The target is a winged helix-turn-helix transcriptional regulator from Actinomycetota.

Target sequence: MADDPGPVFAALADPTRREVVRLLARTPGLTASALAGELPVSRQAIAKHLVLLRDAGLAEAEHAGRETRYRLTPEPLTGAMAWMAEAGGRWDTRLDRLRRRL

Starting nanobody binder (numbered sequentially, like the target): QVQLQESGGGLVQAGGSLRLSCAASGSEFSLPTMGWYRQAPGKEREQVAGINSKGSTEYADSVKGRFTISRDNDTVYLQMNSLKPEDTAVYYCAANLLDEPPFHDDWDYWGQGTQVTVSS

The two are predicted to dock like this:
């Protein structure tokens, strides 16, 4: 069973944070400044989004000399997807039961 | 919005000491990485000290043994001893929302600066 996916869902509720996730999935190793160059938000807003993604387990930092580069840590996404699939499976089970009666 | 305010600058004789302070306000997050930069007239801004959330510190070679960075939560200090005329500069505080190496290039917030003048 996956852990509670609530933190992942909270982190992904914001459209800008979803864009940050998408950018990191496409291009691992972006800096906060590079992310700010790709999105219409301030450097400080990107820093806040990265804190929230890190706290949800969705991003982590790698230090390369004087740079800090970020990458997606996608494992919590798998848990959230599993939770959704289990919820959806309950509906499938009900449909199978109904079909057996017909 | 995060604001960093430096204090403690001033005029001091060579060989003297000053202690700079930088207080953060308006941050909804902790500031795990903080540092001190300086800029003398006509020169590029350079990092003199940095400190992370675990107390790890780094210093520029030009200040090693004379300057000590320390912190109390989101307040950072720079103790400057054995001051030299070449230490004359505007000193800036910087901070990040994410934990970073004490010396790094990319900072989220900057203070307004405090003047330190060392007379011979």
């Amino acid at each position: 069973m996956a852990d509670d996916p609530g933190p992942v869902f909270a982190a992904l509720a914001d459209p800008t944070r979803r864009e940050v996730v998408r950018l990191l999935a496409r291009t691992p190793g972006l800096t906060a400044s590079a992310l700010a160059g790709e999105l219409p938000v301030s450097r400080q807003a990107i820093a806040k989004h990265l804190v929230l993604l890190r706290d949800a387990g969705l991003a982590e930092a790698e230090h390369a000399g004087r740079e800090t580069r970020y990458r997606l840590t996608p494992e919590p996404l798998t848990g959230a997807m599993a939770w959704m699939a289990e919820a959806g499976g309950r509906w499938d089970t009900r449909l199978d039961r109904l079909r057996r009666r017909l | 919005q995060v604001q960093l305010q430096e204090s403690g600058g001033g005029l001091v004789q060579a060989g003297g000491s000053l202690r700079l302070s930088c207080a953060a306000s308006g941050s909804e997050f902790s500031l795990p990485t903080m540092g001190w930069y300086r800029q003398a007239p006509g020169k590029e801004r350079e990092q003199v000290a940095g400190i992370n959330s675990k107390g790890s510190t780094e210093y520029a070679d030009s200040v090693k043994g004379r300057f000590t960075i320390s912190r109390d939560n989101d307040t950072v200090y720079l103790q400057m001893n054995s001051l030299k005329p070449e230490d004359t500069a505007v000193y800036y505080c910087a901070a990040n929302l994410l934990d970073e190496p004490p010396f790094h290039d990319d900072w989220d917030y900057w203070g307004q600066g405090t003047q330190v003048t060392v007379s011979s």

All structures and binding effects here are computed rather than measured.

Problem: In your opinion, does Phe29Leu + Leu98Arg push the starting binder's predicted affinity up or down?

Solution: Down. In the starting binder, Phe29 rests against target Lys48, Val51 and Leu52, and Leu98 against target Leu50, Val51, Arg54 and Tyr70. The variant has no reliable pose, but a smaller side chain and a new charge probably suit this largely nonpolar patch poorly. The starting binder remains the reference, the design on which each variant is built until one outranks it.

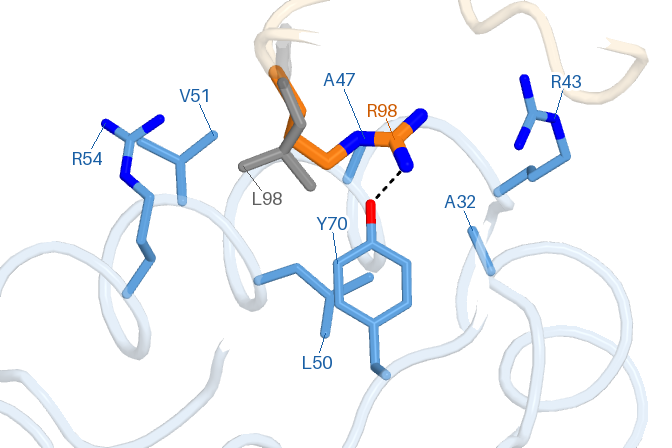
Leu98Arg is shown with the old side chain gray, the new one orange, and target residues including Leu50, Val51 and Tyr70 blue. Each close-up shows one of several predicted models, with close polar atoms joined by dashes; a bond that most other predictions lack is treated as absent in the text.

Problem: State how Lys54Arg + Pro101Gly + Asp106Tyr alters the modelled interaction with the target.

Solution: It is greatly enhanced, and this variant becomes the reference. In CDR2, Arg54 lies against target His63, whereas Lys54 has no steady partner. In CDR3, Gly101 gives up proline's contact with that histidine and only grazes target Arg66. Tyr106 trades aspartate's hydrogen bonds to target Ser33 and Arg43, and its salt bridge to the latter, for packing on Arg43, plausibly because aromatic rings pair well with arginine.

Elsewhere, binder Glu58 gains a salt bridge to target Arg66, binder Asp99 meets target His63, and binder Leu98 exchanges target Val51 and Arg54 for Ala47. No single mutation can take the credit.

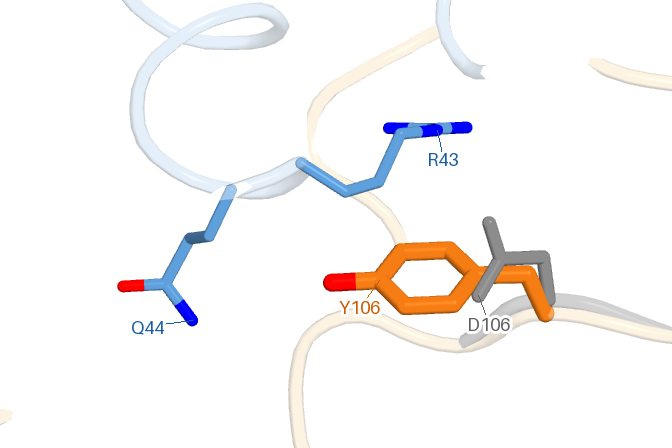
Asp106Tyr appears beside target Arg43 and Gln44, with the old binder laid onto the new pose.

Problem: Is Asp99Thr + Tyr106Asp predicted to impair binding?

Solution: Yes, it is. Binder residue 99 swaps packing on target His63 for a hydrogen bond to Thr68, and Asp106 replaces ring packing on target Arg43 with a salt bridge. The pose shifts, separating binder Arg54 from target His63 and binder Glu58 from target Arg66. The new polar bonds apparently fail to compensate.

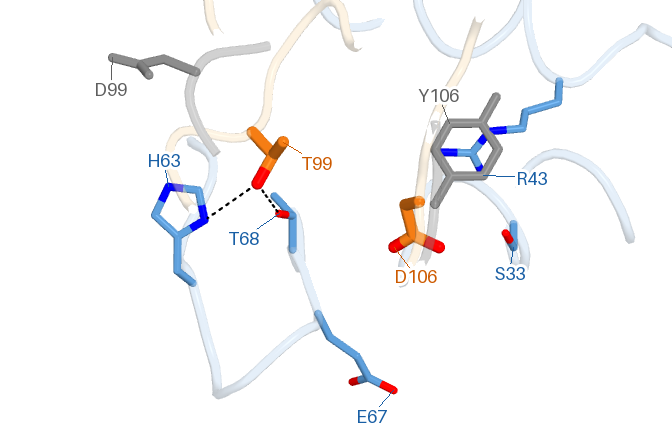
Tyr106Asp + Asp99Thr appears near target Arg43, His63 and Thr68, with the old binder on the new pose.

Problem: Does Arg54Asp + Leu98Ile + Asp108Tyr strengthen the binder's computed hold on the target?

Solution: No, predicted binding gets much weaker. In the reference, Arg54 contacts target His63, Leu98 sits among target Ala47, Leu50 and Tyr70, and CDR3's Asp108 forms a salt bridge with target Arg43 while touching Gln44. The variant cannot be placed confidently, so the costliest mutation is unknown.

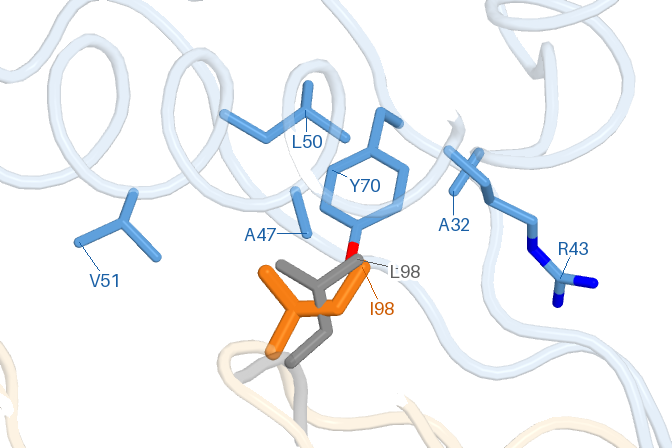
Leu98Ile is drawn among target Ala47, Leu50 and Tyr70.

Problem: Would Arg54Asn + Asp108Tyr be expected to bind better or worse than the reference?

Solution: Far worse, with no dependable pose even though binder Leu98 is kept. Asparagine may be too short to replace arginine against target His63, and tyrosine brings bulk without aspartate's charge to target Arg43 and Gln44.

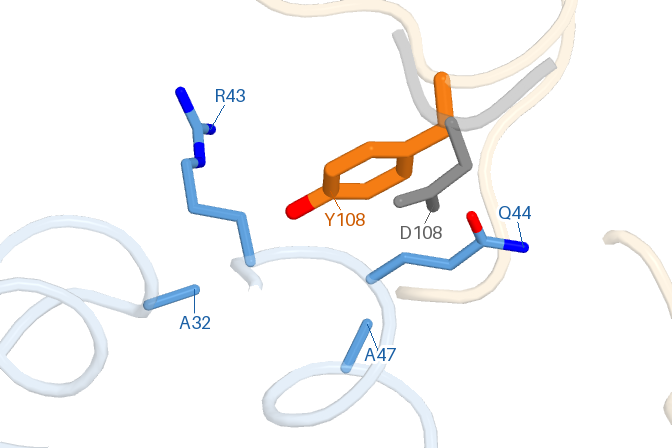
Asp108Tyr is shown with target Arg43, Gln44 and Ala47.

Problem: Which way would you say Asp99Asn + Phe103Ile + Asp108Gly moves predicted affinity, up or down?

Solution: Sharply down. These CDR3 mutations alter the side chains lying against target His63, Arg66 and Gln44, respectively, and remove a salt-bridge partner of Arg43. No convincing complex emerges, but losing two acids and a ring beside an arginine-bearing surface is a plausible cause.

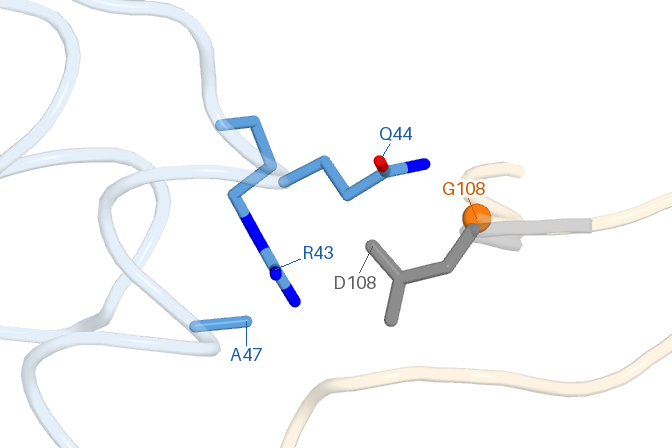
Asp108Gly is overlaid on the reference pose near target Arg43 and Gln44.

Problem: State how Gly101Tyr + His104Val changes the computed interaction.

Solution: It is enhanced, and both mutations pass into the new reference. Binder Tyr101 packs against target Arg66, which glycine only brushes, while Val104 gives up histidine's faint contacts with target Arg43 and Arg66. Another tyrosine against arginine may outweigh the loss of binder Glu58's salt bridge to target Arg66 and binder Glu100's hydrogen bond to target Thr68, although this variant does not separate the two mutations.

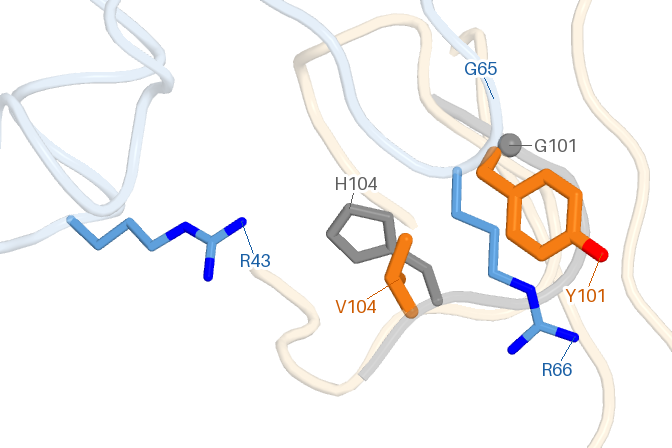
Gly101Tyr + His104Val is drawn with target Arg43, Gly65 and Arg66.

Problem: Does Asp105His + Tyr106Asn impair modelled binding?

Solution: Yes, the prediction is weaker. Binder position 105 has no lasting contact before or after. Asn106 merely skims target Ser33 and Arg43, so the loss of tyrosine's packing on Arg43 is the likelier cause, even though binder Asp108 regains its salt bridge to that arginine.

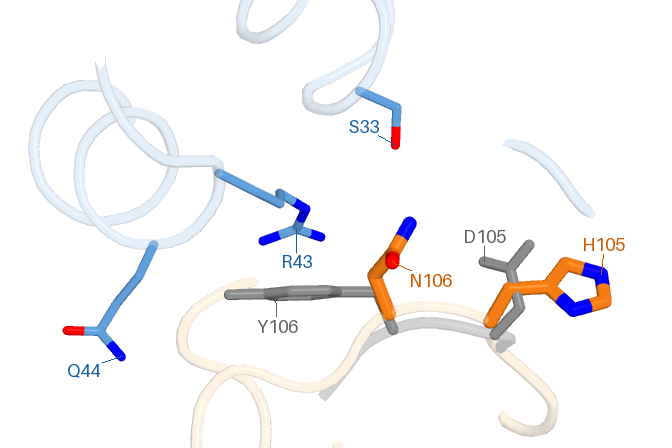
Tyr106Asn + Asp105His appears with target Ser33, Arg43 and Gln44.

Problem: Is Leu98Glu + Asp99Gln + Tyr101Glu expected to strengthen the binder's grip?

Solution: No, computed binding is far weaker, and the pose is uncertain. Glu98 would bring charge to the site leucine fills among target Ala47, Leu50 and Tyr70. Gln99 changes the side chain touching target His63, and Glu101 removes the ring from target Arg66. Added negative charge seems no substitute for packing.

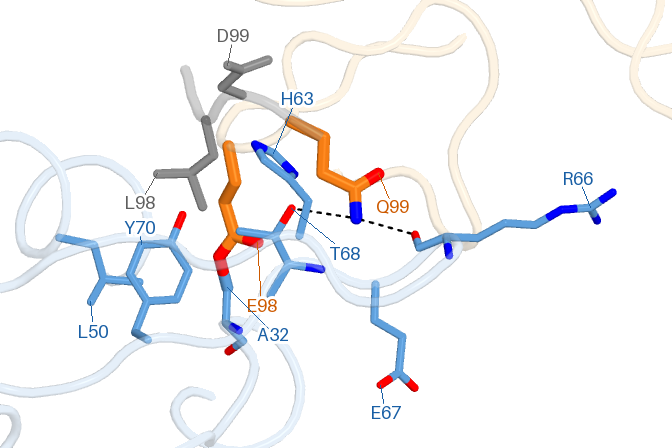
Leu98Glu + Asp99Gln is shown near target Leu50, His63, Thr68 and Tyr70.

Problem: Is Phe29Ile + Leu98Phe + Asp99Ala predicted to bind better or worse than the reference?

Solution: Much worse. Binder positions 29, in CDR1, and 98 stay hydrophobic but change shape against the target helix spanning Ala47 to Leu52, while Ala99 offers target His63 less than aspartate does. Shape may matter as well as hydrophobicity, though there is no trustworthy pose to confirm it.

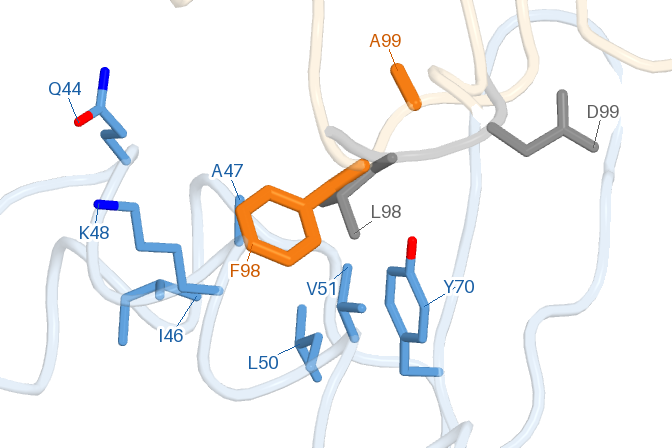
Leu98Phe + Asp99Ala is overlaid on the reference pose by target Ala47, Leu50 and Tyr70.

Problem: In your view, does Arg54Lys + Tyr101Pro + Tyr106Asp send computed affinity up or down?

Solution: Far down. Restoring these starting residues shifts the pose. Binder Lys54 loses arginine's hydrogen bond and packing with target His63, Pro101 touches target His63 instead of Arg66, and Asp106 recovers polar bonds to target Ser33 and Arg43. Only His104Val distinguishes this variant from the start, so that mutation alone cannot sustain the gains.

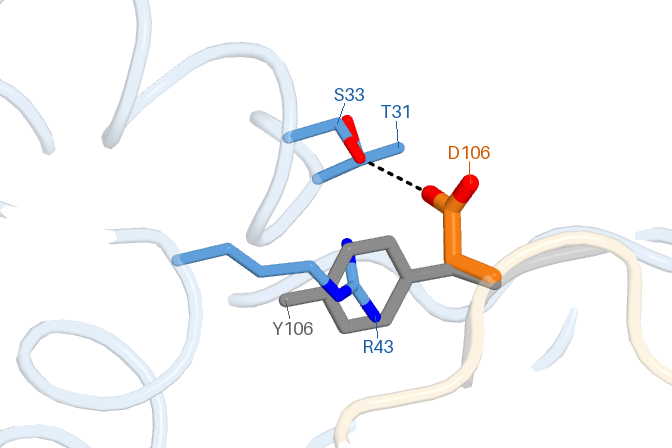
Tyr106Asp appears by target Thr31, Ser33 and Arg43, with the old binder on the new pose.

Problem: Describe how Arg54Lys + Tyr101Arg + Tyr106Asp alters the predicted interaction.

Solution: It is greatly diminished. The binder again loses the side chains resting on target His63, Arg66 and Arg43, and with arginine rather than proline at 101 it finds no clear pose. Repulsion from target Arg66 could contribute.

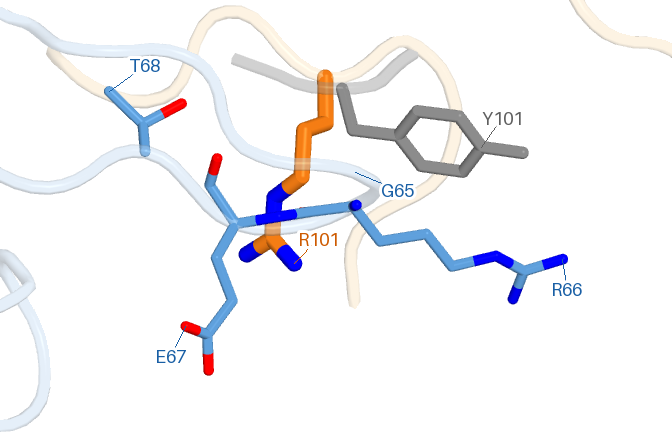
Tyr101Arg is overlaid on the reference pose beside target Arg66 and Glu67.

Problem: Is Glu100Ser + Tyr101Gly + Asp105Asn expected to impair binding?

Solution: Yes, severely. Serine cannot reproduce binder Glu100's salt bridge to target Arg43, and glycine has no ring to offer target Arg66. These losses seem more important than changing binder Asp105, which lacks a steady partner, but the variant's placement is unresolved.

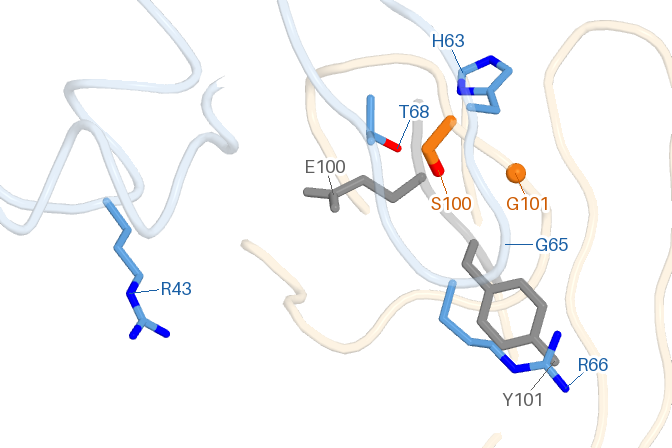
Tyr101Gly + Glu100Ser is drawn with target Arg43, His63 and Arg66.

Problem: Does Arg54Lys + Tyr101Gly + Tyr106Asp tighten the binder's modelled hold?

Solution: No, predicted binding weakens greatly, and no pose is well supported. Proline, arginine and glycine at binder position 101 all fare badly alongside Lys54 and Asp106, which suggests a shared cause in the loss of the reference's contacts with target His63, Arg66 and Arg43.

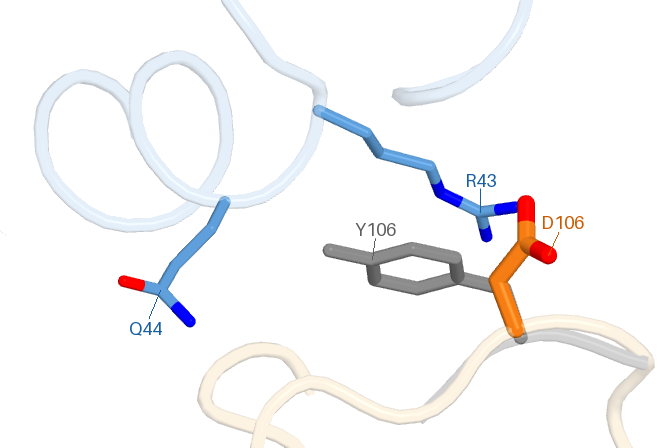
Tyr106Asp is overlaid on the reference pose near target Arg43 and Gln44.

Problem: Would predicted binding of Tyr101Gly + Tyr106Asp be better or worse than that of the reference?

Solution: Far worse. Binder residue 101 leaves target Arg66 and only brushes His63 and Thr68. Asp106 hydrogen-bonds to target Ser33 and still touches Arg43, while binder Asp99 loses its backbone hydrogen bond to target Thr68. Keeping binder Arg54, the sole difference from the previous variant, seems to help define a pose without making up for the tyrosines.

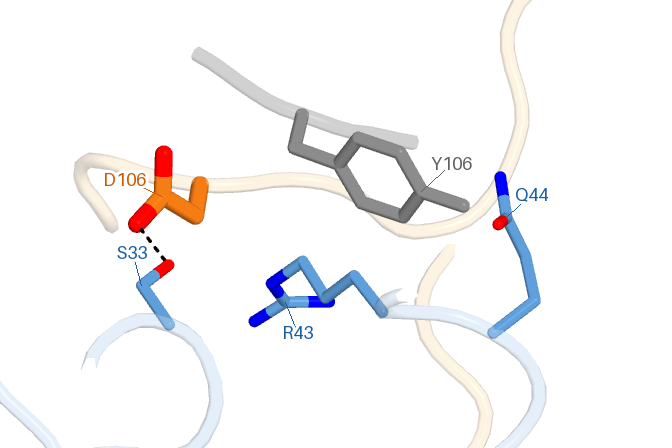
Tyr106Asp is shown with target Ser33, Arg43 and Gln44.

Problem: Do you think Thr33Ala + Tyr101Gly pushes predicted affinity up or down?

Solution: Steeply down. Binder position 33, in CDR1, makes no steady contact as either residue. Gly101 keeps only a glancing touch on target Arg66, although binder Glu58 recovers its salt bridge there. The missing ring is the simplest explanation, but an indirect effect of Thr33Ala remains possible.

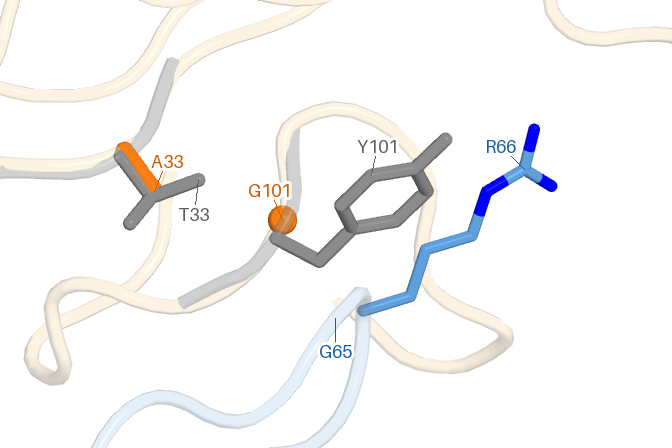
Tyr101Gly + Thr33Ala appears with target Gly65 and Arg66.

Problem: State what Phe29Ile + Leu97Arg + Asp99Val does to the modelled interaction.

Solution: It is strongly diminished, with no credible pose. In the reference, CDR3's Leu97 lies on target Ala47 and Lys48, where arginine might be repelled by the lysine. Removing binder Phe29's ring from the same helix and changing binder Asp99 beside target His63 may add to the cost.

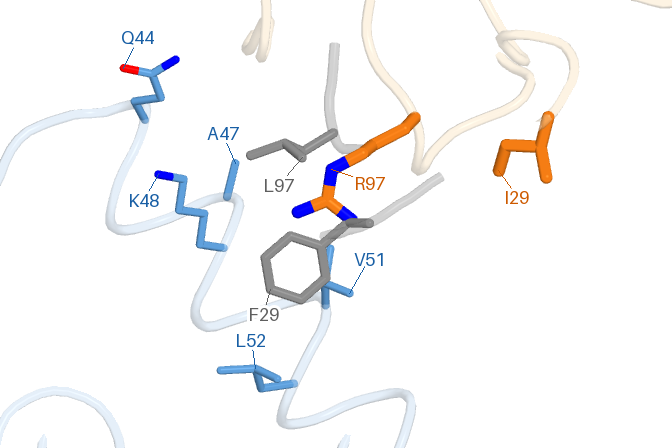
Leu97Arg + Phe29Ile is drawn against target Ala47, Lys48, Val51 and Leu52.

Problem: Does Leu97Phe + Glu100Asp + Tyr106Gln impair computed binding?

Solution: Yes, by a large margin. Phe97 may crowd leucine's site at target Ala47 and Lys48. Asp100 has less reach than glutamate toward target Arg43, and Gln106 lacks the ring that lies on that arginine. Without a settled pose, these explanations remain tentative.

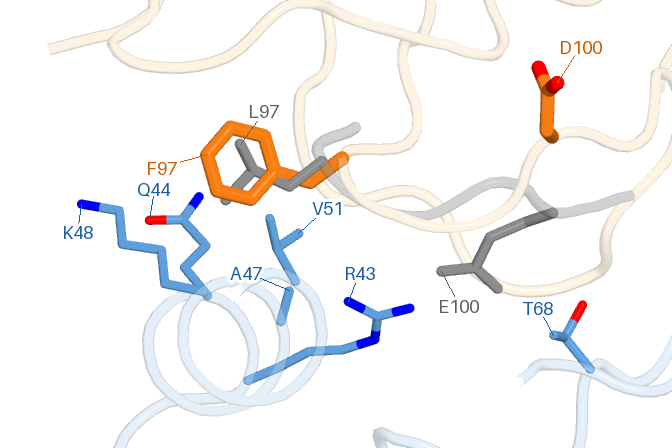
Leu97Phe + Glu100Asp is shown near target Arg43, Ala47 and Lys48.

Problem: Is Tyr106Leu + Asp108Met + Tyr109Asn predicted to strengthen the hold on the target?

Solution: No, modelled binding is much weaker. In the reference, Tyr106 covers target Arg43, while Asp108 and Tyr109 lean on target Gln44. Replacing all three probably disrupts this end of CDR3, though the variant's structure is too uncertain to show how.

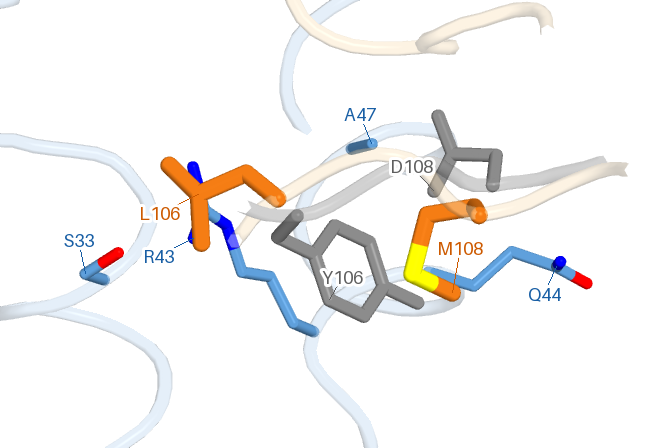
Tyr106Leu + Asp108Met is overlaid on the reference pose by target Arg43 and Gln44.

The best design overall carries Lys54Arg + Pro101Tyr + His104Val + Asp106Tyr. It is predicted to bind far better than the starting nanobody, with moderate confidence in its modelled interface.

Final sequence: QVQLQESGGGLVQAGGSLRLSCAASGSEFSLPTMGWYRQAPGKEREQVAGINSRGSTEYADSVKGRFTISRDNDTVYLQMNSLKPEDTAVYYCAANLLDEYPFVDYWDYWGQGTQVTVSS

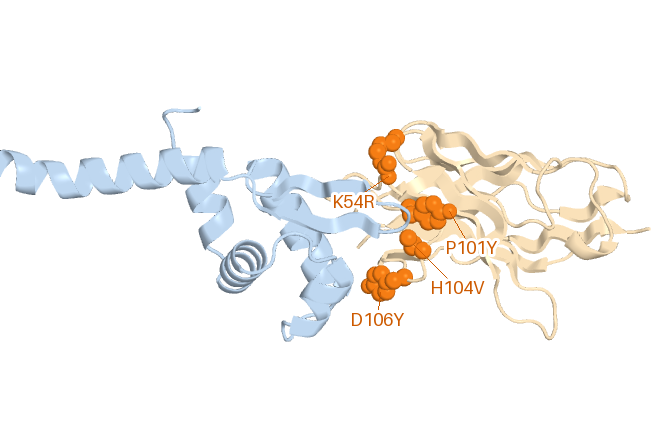
The final complex shows the target in pale blue and the binder in pale orange, with side chains that differ from the start as orange spheres.

The predictions favor a binder that covers the target helix from Ala47 to Leu52 with well-fitted hydrophobic side chains, here Phe29, Leu97 and Leu98. They also favor aromatic rings against the target's arginines, with binder Tyr101 on Arg66 and binder Tyr106 on Arg43, and a long hydrogen-bonding side chain, binder Arg54, reaching target His63. Support comes from binder Asp99 at target His63 and Thr68, the acidic binder Glu100 at target Arg43, and binder Asp108 and Tyr109 at target Gln44. Binder positions 104 and 105 make no steady contact in the final model.

The predictions argue against charging or reshaping the hydrophobic trio, replacing binder Asp99 or Asp108, shortening binder Arg54, or trading Tyr101 or Tyr106 for a small or charged residue, even when a salt bridge results. Because every variant combines mutations, these preferences are firmer for groups of residues than for any one position.